# Side-chain edits to a minibinder against a DUF4180 protein

The binder covers a surface formed by two helices and nearby loops of a DUF4180 domain-containing protein from Chloroflexota. Aliphatic and aromatic side chains sit there among charged ones, facing the second and third helices of the 63-residue binder and the loop between them. All structures, and all verdicts on whether an edit strengthens, weakens or preserves binding, come from computation rather than measurement.

Target sequence: MADTLTTIQGVQMLVCAPDGKKLTGESEAVELIGETMYHGVDWILMPVERLDANFFQLKNRLAGHIIQKFVTYRKRLVILGDISSYVEQSSAFKAFVAETNRGTQIWFLKDLTELAARLEHMQQRECQ

Starting binder: GVEAFKKALEEAAKTGTPNQLIDRYQELYEEFKEKYGMPSRKIGKALFKAFRQAMDALERRNQ

Here is the predicted structure of the unmutated complex.
Amino acid sequence: MADTLTTIQGVQMLVCAPDGKKLTGESEAVELIGETMYHGVDWILMPVERLDANFFQLKNRLAGHIIQKFVTYRKRLVILGDISSYVEQSSAFKAFVAETNRGTQIWFLKDLTELAARLEHMQQRECQ
Amino acid sequence: GVEAFKKALEEAAKTGTPNQLIDRYQELYEEFKEKYGMPSRKIGKALFKAFRQAMDALERRNQ
């Protein structure tokens, strides 16, 4: 099980292996942040499989605490995969995802096509 | 080496902000790579541990 470095739309990212250690708390987030600093990258691509069910239950505030670690260390986290069942079952989680996706540091995206489009759009705005 | 890296971060943490400490870490890490080459994973973890300790100290030194 090995996380890898990949370049997507000119952005080098740490791509987390789907069968790797689950991101269950702040301690795991800090470990991952350390890996990005070792490699000199600021972007992390995290498959949904690396998150456990507790992440999606907003009442326990885990998602907020984990996300805040990436924000504090100026890391950009892309959570990649299908979260539609969680969104359909919780209007609070749907709102949380929508609000989070309006920013530029944490994104919930369905697939790599969506990521590429987001990166291209963001880079075009920065070139103005 | 690692000790000089750690001391530089400790100095930056005495008066800086969290963002300034992150910038200083990145600067020191690039200097380390230029002088000694890419650190091993063991050394890299030690450098990041020094950074975490400096950040924790900064947060405790409430201004």
């Amino acid at each position: 099980m090995a996380d890898t470095l990949t370049t997507i739309q000119g952005v080098q990212m740490l791509v987390c292996a789907p069968d790797g250690k689950k991101l269950t708390g702040e301690s795991e987030a800090v470990e991952l942040i350390g890996e990005t600093m070792y490699h000199g990258v600021d972007w992390i691509l995290m498959p949904v499989e690396r998150l456990d069910a507790n992440f999606f239950q907003l009442k326990n505030r885990l998602a907020g605490h984990i996300i805040q670690k990436f924000v504090t260390y100026r890391k950009r986290l892309v959570i990649l995969g299908d979260i539609s069942s969680y969104v359909e079952q919780s209007s609070a989680f749907k709102a949380f995802v929508a609000e989070t996706n309006r920013g530029t540091q944490i994104w919930f995206l369905k697939d790599l096509t969506e990521l590429a489009a987001r990166l291209e759009h963001m880079q075009q705005r920065e070139c103005q | 080496g690692v000790e000089a890296f750690k001391k530089a971060l400790e100095e930056a943490a005495k008066t800086g902000t969290p963002n300034q400490l992150i910038d200083r870490y990145q600067e020191l890490y690039e200097e380390f790579k230029e002088k000694y080459g890419m650190p091993s994973r063991k050394i890299g973890k030690a450098l990041f541990k020094a950074f975490r300790q400096a950040m924790d100290a900064l947060e405790r030194r409430n201004q």

Each variant is built on the best design so far and compared with it. Residues belong to the binder unless assigned to the target.

## Helix 2 and the target's tyrosines

The first variant combines Ile22 to Ala with Tyr29 to His. Both lie in helix 2, where Ile22 packs against target Tyr73 and Arg74, and Tyr29 hydrogen-bonds to the backbone of target Tyr38. The resulting binder is predicted to be far looser. No reliable bound arrangement emerges. Lost isoleucine packing is a plausible cause, but the edits are not separated.

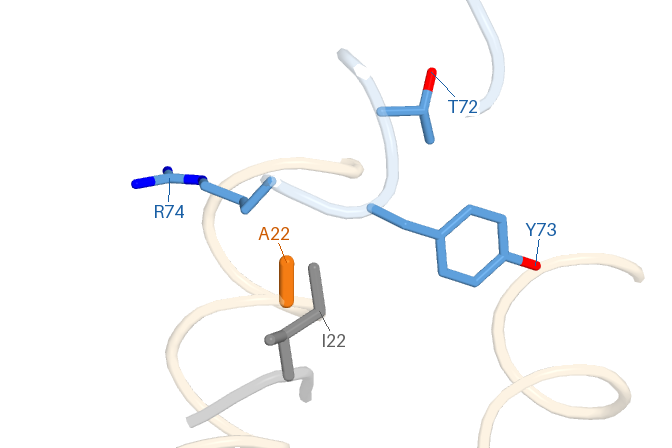
Ile22 to Ala near target Thr72, Tyr73 and Arg74, with the old side chain gray, the new one orange and target residues blue. These views use one predicted model apiece and draw its polar contacts as dashes; the text follows the consensus of the predictions, so the two can differ.

Tyr29 to Asn alters the same hydrogen-bonding residue alone. In the model, this is a gain for binding, and it is kept. Asn29 only grazes target Met37, but Asn19 gains a hydrogen bond to target Arg74 and Pro39 packs against target Tyr38, while Ile22, Phe48 and Phe51 lose some packing. The tyrosine's hydrogen bond appears dispensable.

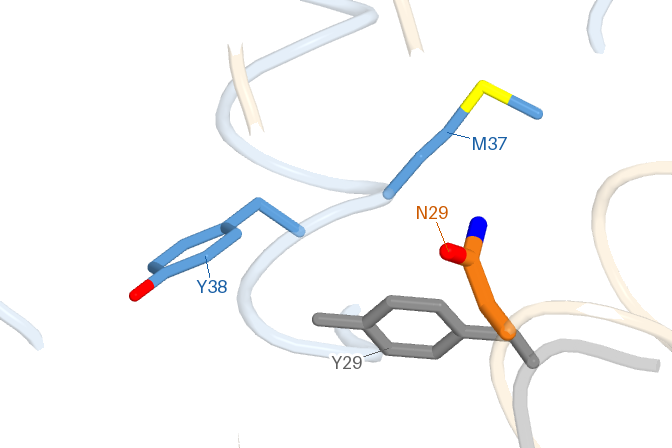
Tyr29 to Asn beside target Met37 and Tyr38.

## The face of helix 3

Arg41 to Glu is paired with Arg52 to Met. Arg41 forms a salt bridge with target Glu35 and packs against target Tyr38. Arg52 touches target Val30, hydrogen-bonds to target Tyr73 and lies near the like charge of target Lys69. The predicted effect on binding is strongly negative. The binder finds no dependable placement, possibly because Glu41 repels target Glu35, although either edit could contribute.

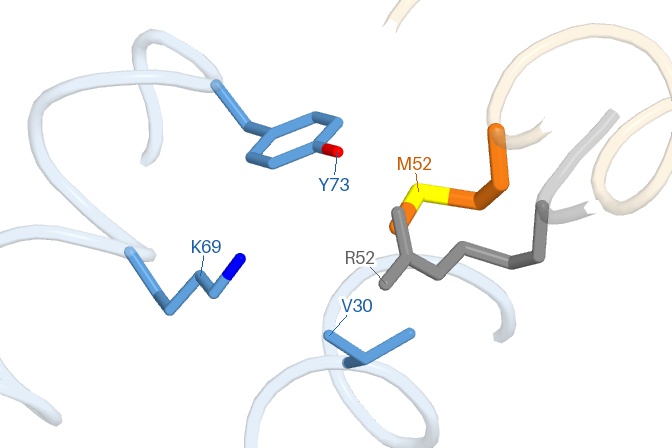
Arg52 to Met near target Val30, Lys69 and Tyr73.

Arg52 to Ala trims that arginine alone to a methyl group. The resulting binder is predicted to be tighter and becomes the best design so far. Ala52 hardly reaches the target, yet Phe48 gains packing against target Ile33 and Tyr73, and Ile22 against target Arg74, while Pro39 loses some. Relief of crowding and of repulsion from target Lys69 probably outweighs the lost hydrogen bond.

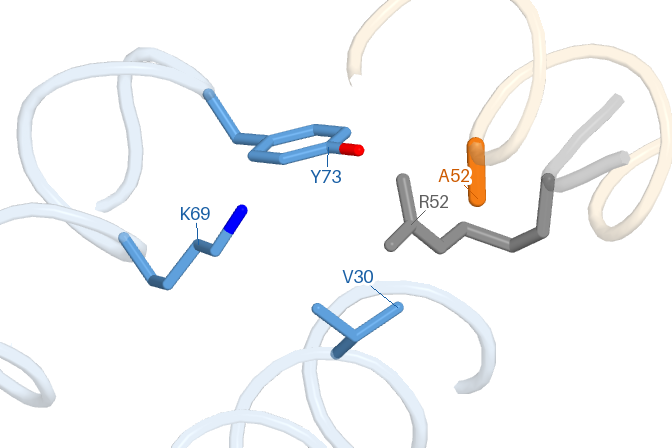
Arg52 to Ala near target Val30, Lys69 and Tyr73.

Phe48 to Trp enlarges a ring that rests on target Val30, Ile33, Gly34, Met37 and Tyr73. By the computation, this is a large loss for binding. Trp48 touches the same residues, but Ile22, Phe51 and Met55 lose packing. The bulkier ring may hold its neighbors off the surface.

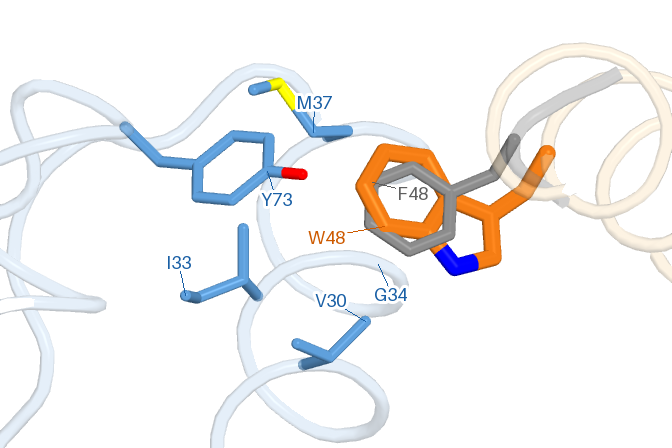
Phe48 to Trp against target Val30, Ile33, Gly34, Met37 and Tyr73.

## Helix 2 from target Met37 to Arg74

Tyr25 to Glu replaces a ring that packs against target Met37. The predicted effect on binding is negative. Glu25 merely brushes the methionine, and the loop residues Met38 and Pro39 lose contacts with target Tyr38, despite new contacts from Asn19 and Met55. A carboxylate is probably poor cover for this nonpolar spot.

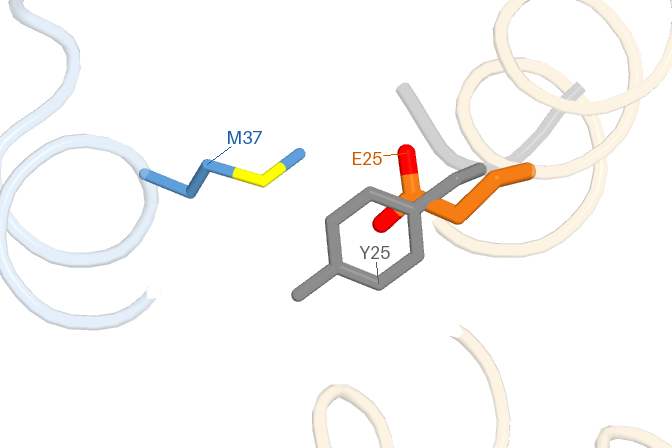
Tyr25 to Glu beside target Met37.

Pro18 to Phe is combined with Gln26 to Lys. The original residues lightly touch target Thr72 and Arg74, respectively. The resulting binder is predicted to be tighter, and both edits are carried forward. Phe18 packs against target Thr72, which may add buried surface, while Lys26 sits near the like charge of target Arg74. Neither edit can be credited alone.

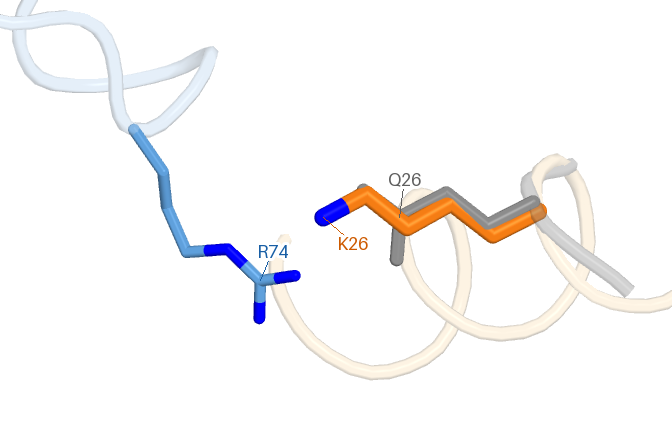
Gln26 to Lys near target Arg74.

Lys26 to Val removes that positive charge beside target Arg74. In the model, this is a large loss for binding. Val26 makes no persistent target contact. The contacts do not explain the drop, though a short, β-branched side chain has less reach and generally suits a helix less well.

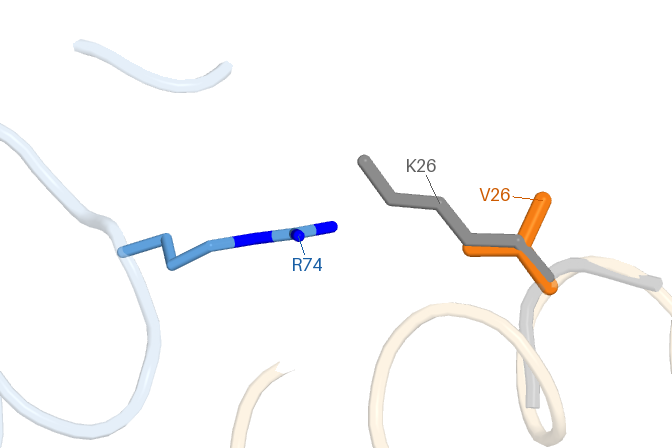
Lys26 to Val near target Arg74.

## The nonpolar center and its charged rim

Arg41 to Lys keeps the charge on the residue that pairs with target Glu35 and lies against target Tyr38. The predicted effect on binding is neutral, so arginine stays. Lys41 retains the packing without the salt bridge, suggesting that the bridge is not essential.

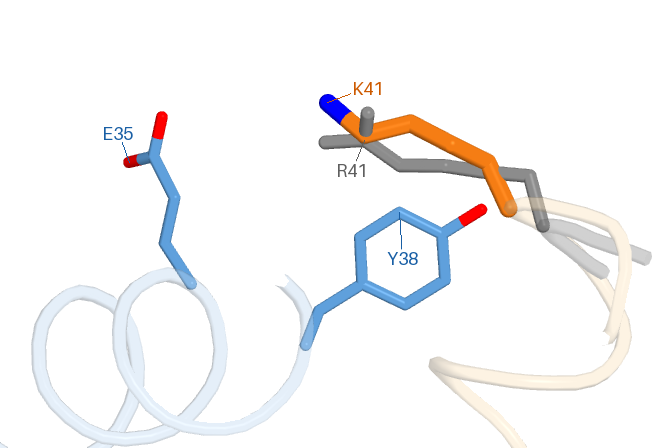
Arg41 to Lys near target Glu35 and Tyr38.

Phe48 to Ser comes with Phe51 to Tyr. Phe48 covers the patch around target Gly34, and Phe51, a helical turn away, packs against target Met37 and Tyr73. The resulting binder is predicted to be far looser. No convincing complex forms. Both edits bring hydroxyls to nonpolar contacts and serine removes a whole ring, but their shares are unresolved.

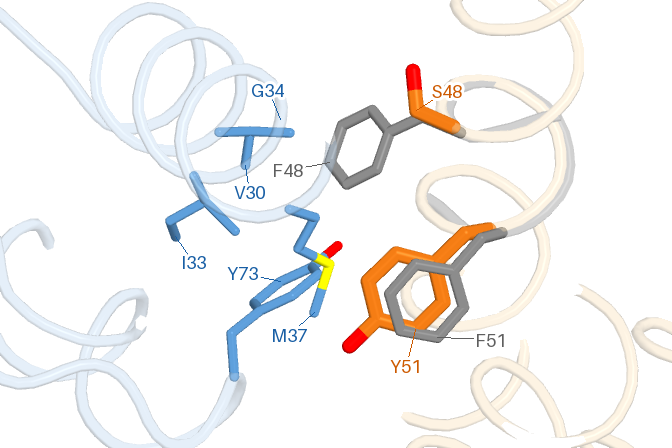
Phe48 to Ser and Phe51 to Tyr, laid onto the earlier design's pose, with target Val30, Ile33, Gly34, Met37 and Tyr73.

Lys26 to Asp reverses the charge near target Arg74, while Glu59 to Gln neutralizes a helix 3 residue that forms a salt bridge with target Lys69. By the computation, the pair is a large loss for binding. Asp26 scarcely contacts the arginine, and Gln59 makes only a hydrogen bond to the lysine. Shorter reach at position 26, the weakened charge pairing at 59, or both may be responsible.

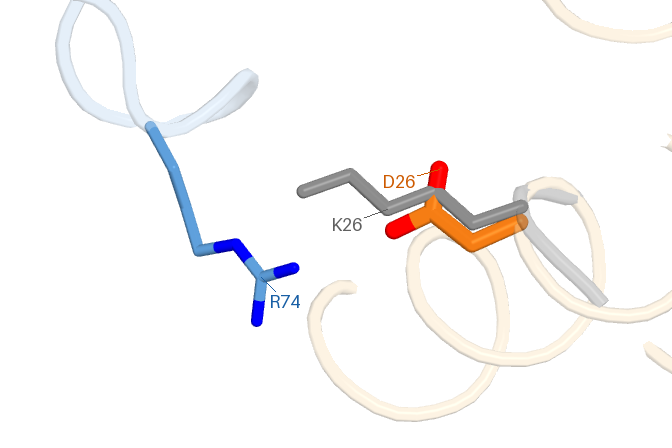
Lys26 to Asp near target Arg74.

Asp56 to Asn neutralizes the other helix 3 residue that forms a salt bridge with target Lys69. The predicted effect on binding is neutral, and aspartate is retained. Asn56 makes only slight contact, but Glu59 may be partner enough for the lysine.

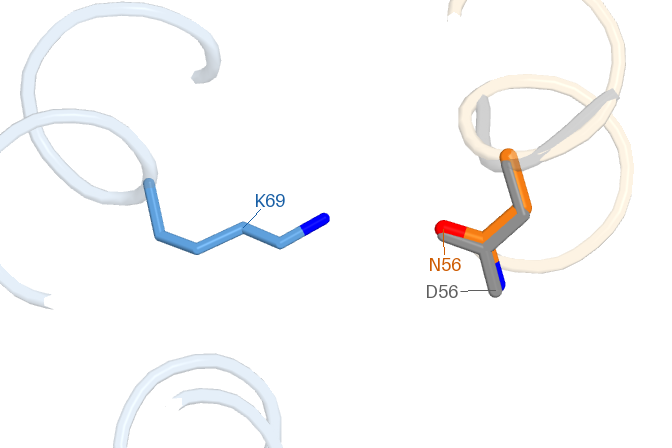
Asp56 to Asn near target Lys69.

## The inner face of helix 2

Asn29 to Phe changes a residue that now has no consistent target contact. The resulting binder is predicted to be tighter and becomes the best design so far. Phe29 packs against target Tyr38, and Lys26 gains packing against target Met37. The ring likely supplies nonpolar contact without the original tyrosine's hydroxyl to accommodate.

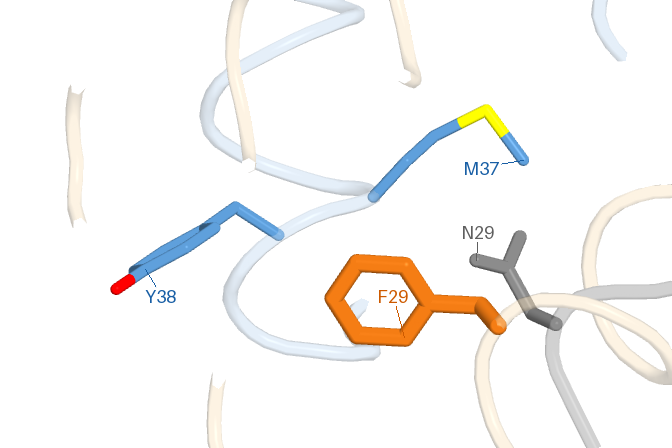
Asn29 to Phe beside target Met37 and Tyr38.

Ile22 to Met lengthens the side chain that rests on target Tyr73 and Arg74. In the model, this is a loss for binding. Met22 keeps both contacts and also reaches target Met37, but a salt bridge that Lys26 makes with target Asp42 in the best design so far disappears. The flexible methionine may disturb its neighbor. That bridge also suggests a use for lysine at position 26.

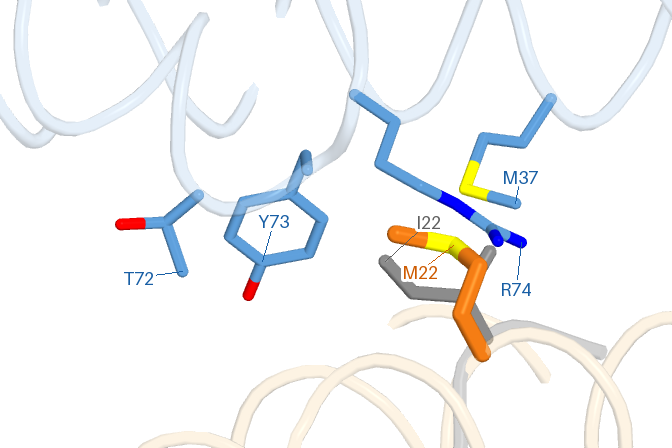
Ile22 to Met among target Met37, Thr72, Tyr73 and Arg74.

## Positions outside the contact surface

Glu10 to Gln removes a charge from helix 1, at a position with no sustained target contact. The predicted effect on binding is neutral, and the edit is not kept. Gln10 also stays clear of the target, which probably explains the indifference.

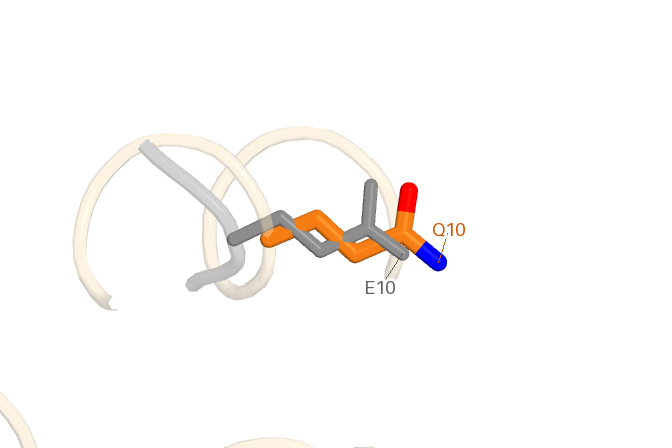
Glu10 to Gln, with no target residue close enough to be drawn.

Glu30 to Ala shortens a helix 2 residue that likewise lacks a steady partner. The resulting binder is predicted to be about as tight, so glutamate remains. Ala30 adds no contact, and there was apparently little to lose.

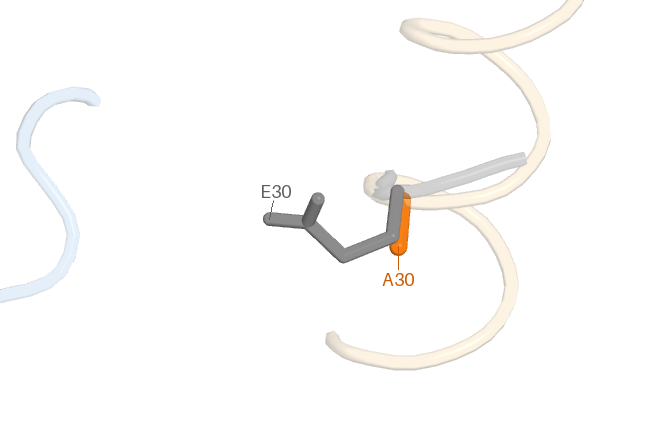
Glu30 to Ala, with no target residue close enough to be drawn.

## The loop and the contacts around target Tyr73

Pro39 to Met is combined with Met55 to Phe. The backbone of Pro39, in the loop, hydrogen-bonds to target Tyr38, and Met55 in helix 3 packs against target Tyr73. By the computation, the pair is a large loss for binding. The hydrogen bond survives and Phe55 adds target Thr72, but Lys26 and Met38 lose packing and Asp56 loses its salt bridge. A looser loop or a bulkier residue 55 could shift the binder.

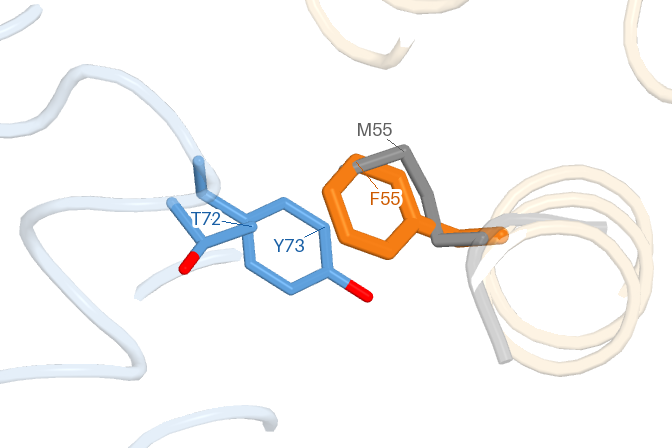
Met55 to Phe beside target Thr72 and Tyr73.

Phe48 to Asp puts a charge in place of the ring covering target Val30, Ile33, Gly34, Met37 and Tyr73. The predicted effect on binding is strongly negative. No credible bound position is found, probably because packing is lost and a carboxylate is costly to bury here.

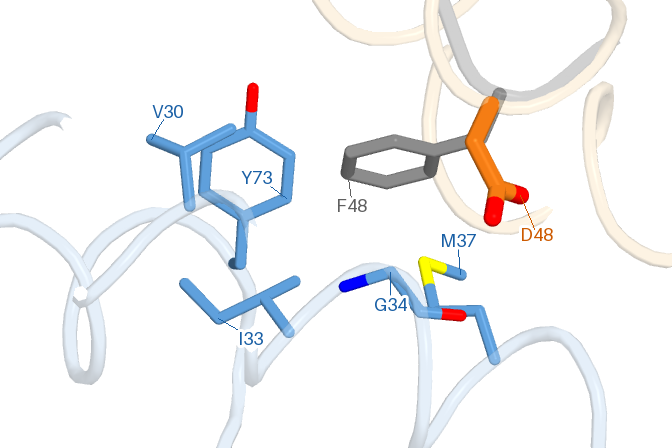
Phe48 to Asp, laid onto the earlier design's pose, with target Val30, Ile33, Gly34, Met37 and Tyr73.

Asn19 to Asp accompanies Phe51 to Leu. Asn19 in helix 2 hydrogen-bonds to target Arg74, and Phe51 packs against target Met37 and Tyr73. The resulting binder is predicted to be about as tight, and neither edit is kept. Asp19 forms a salt bridge and a backbone hydrogen bond with the arginine, while Leu51 and Lys26 lose packing against the methionine. These changes may offset each other.

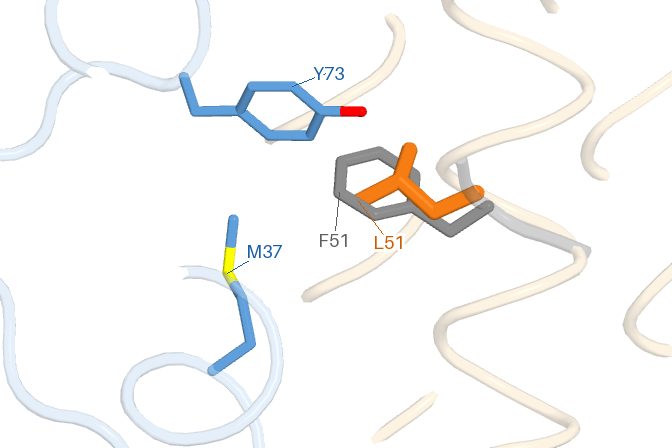
Phe51 to Leu near target Met37 and Tyr73.

## The whole interface

The best design overall carries Pro18 to Phe, Gln26 to Lys, Tyr29 to Phe (by way of Asn) and Arg52 to Ala. It is predicted to bind far better than the starting design, with a confidently modelled interface.

Final binder: GVEAFKKALEEAAKTGTFNQLIDRYKELFEEFKEKYGMPSRKIGKALFKAFAQAMDALERRNQ

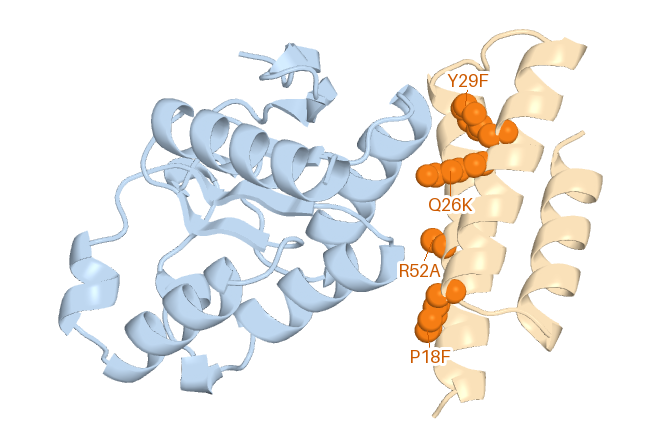
The final complex, with the target pale blue, the binder pale orange and side chains that differ from the start as orange spheres.

The predictions favor closely fitted nonpolar packing. Phe48 is central, covering the patch around target Gly34, where neither the larger tryptophan nor the charged aspartate is tolerated. Ile22, Phe51 and Met55 surround target Tyr73, Tyr25 covers target Met37, and Phe29 joins the loop against target Tyr38. Phe18 adds contact with target Thr72, though it is never tested alone.

At the rim, the predictions favor a long, positive Lys26, which reaches target Met37 and Asp42, and a small, neutral residue 52. Asn19 and Asp23 engage target Arg74, Arg41 pairs with target Glu35, and Asp56 and Glu59 meet target Lys69. The salt bridges at 41 and 56 each appear expendable. The models argue against acidic residues at 25 or 48, valine at 26, arginine at 52, and larger side chains at 22 or 48 that keep their own contacts while their neighbors lose theirs.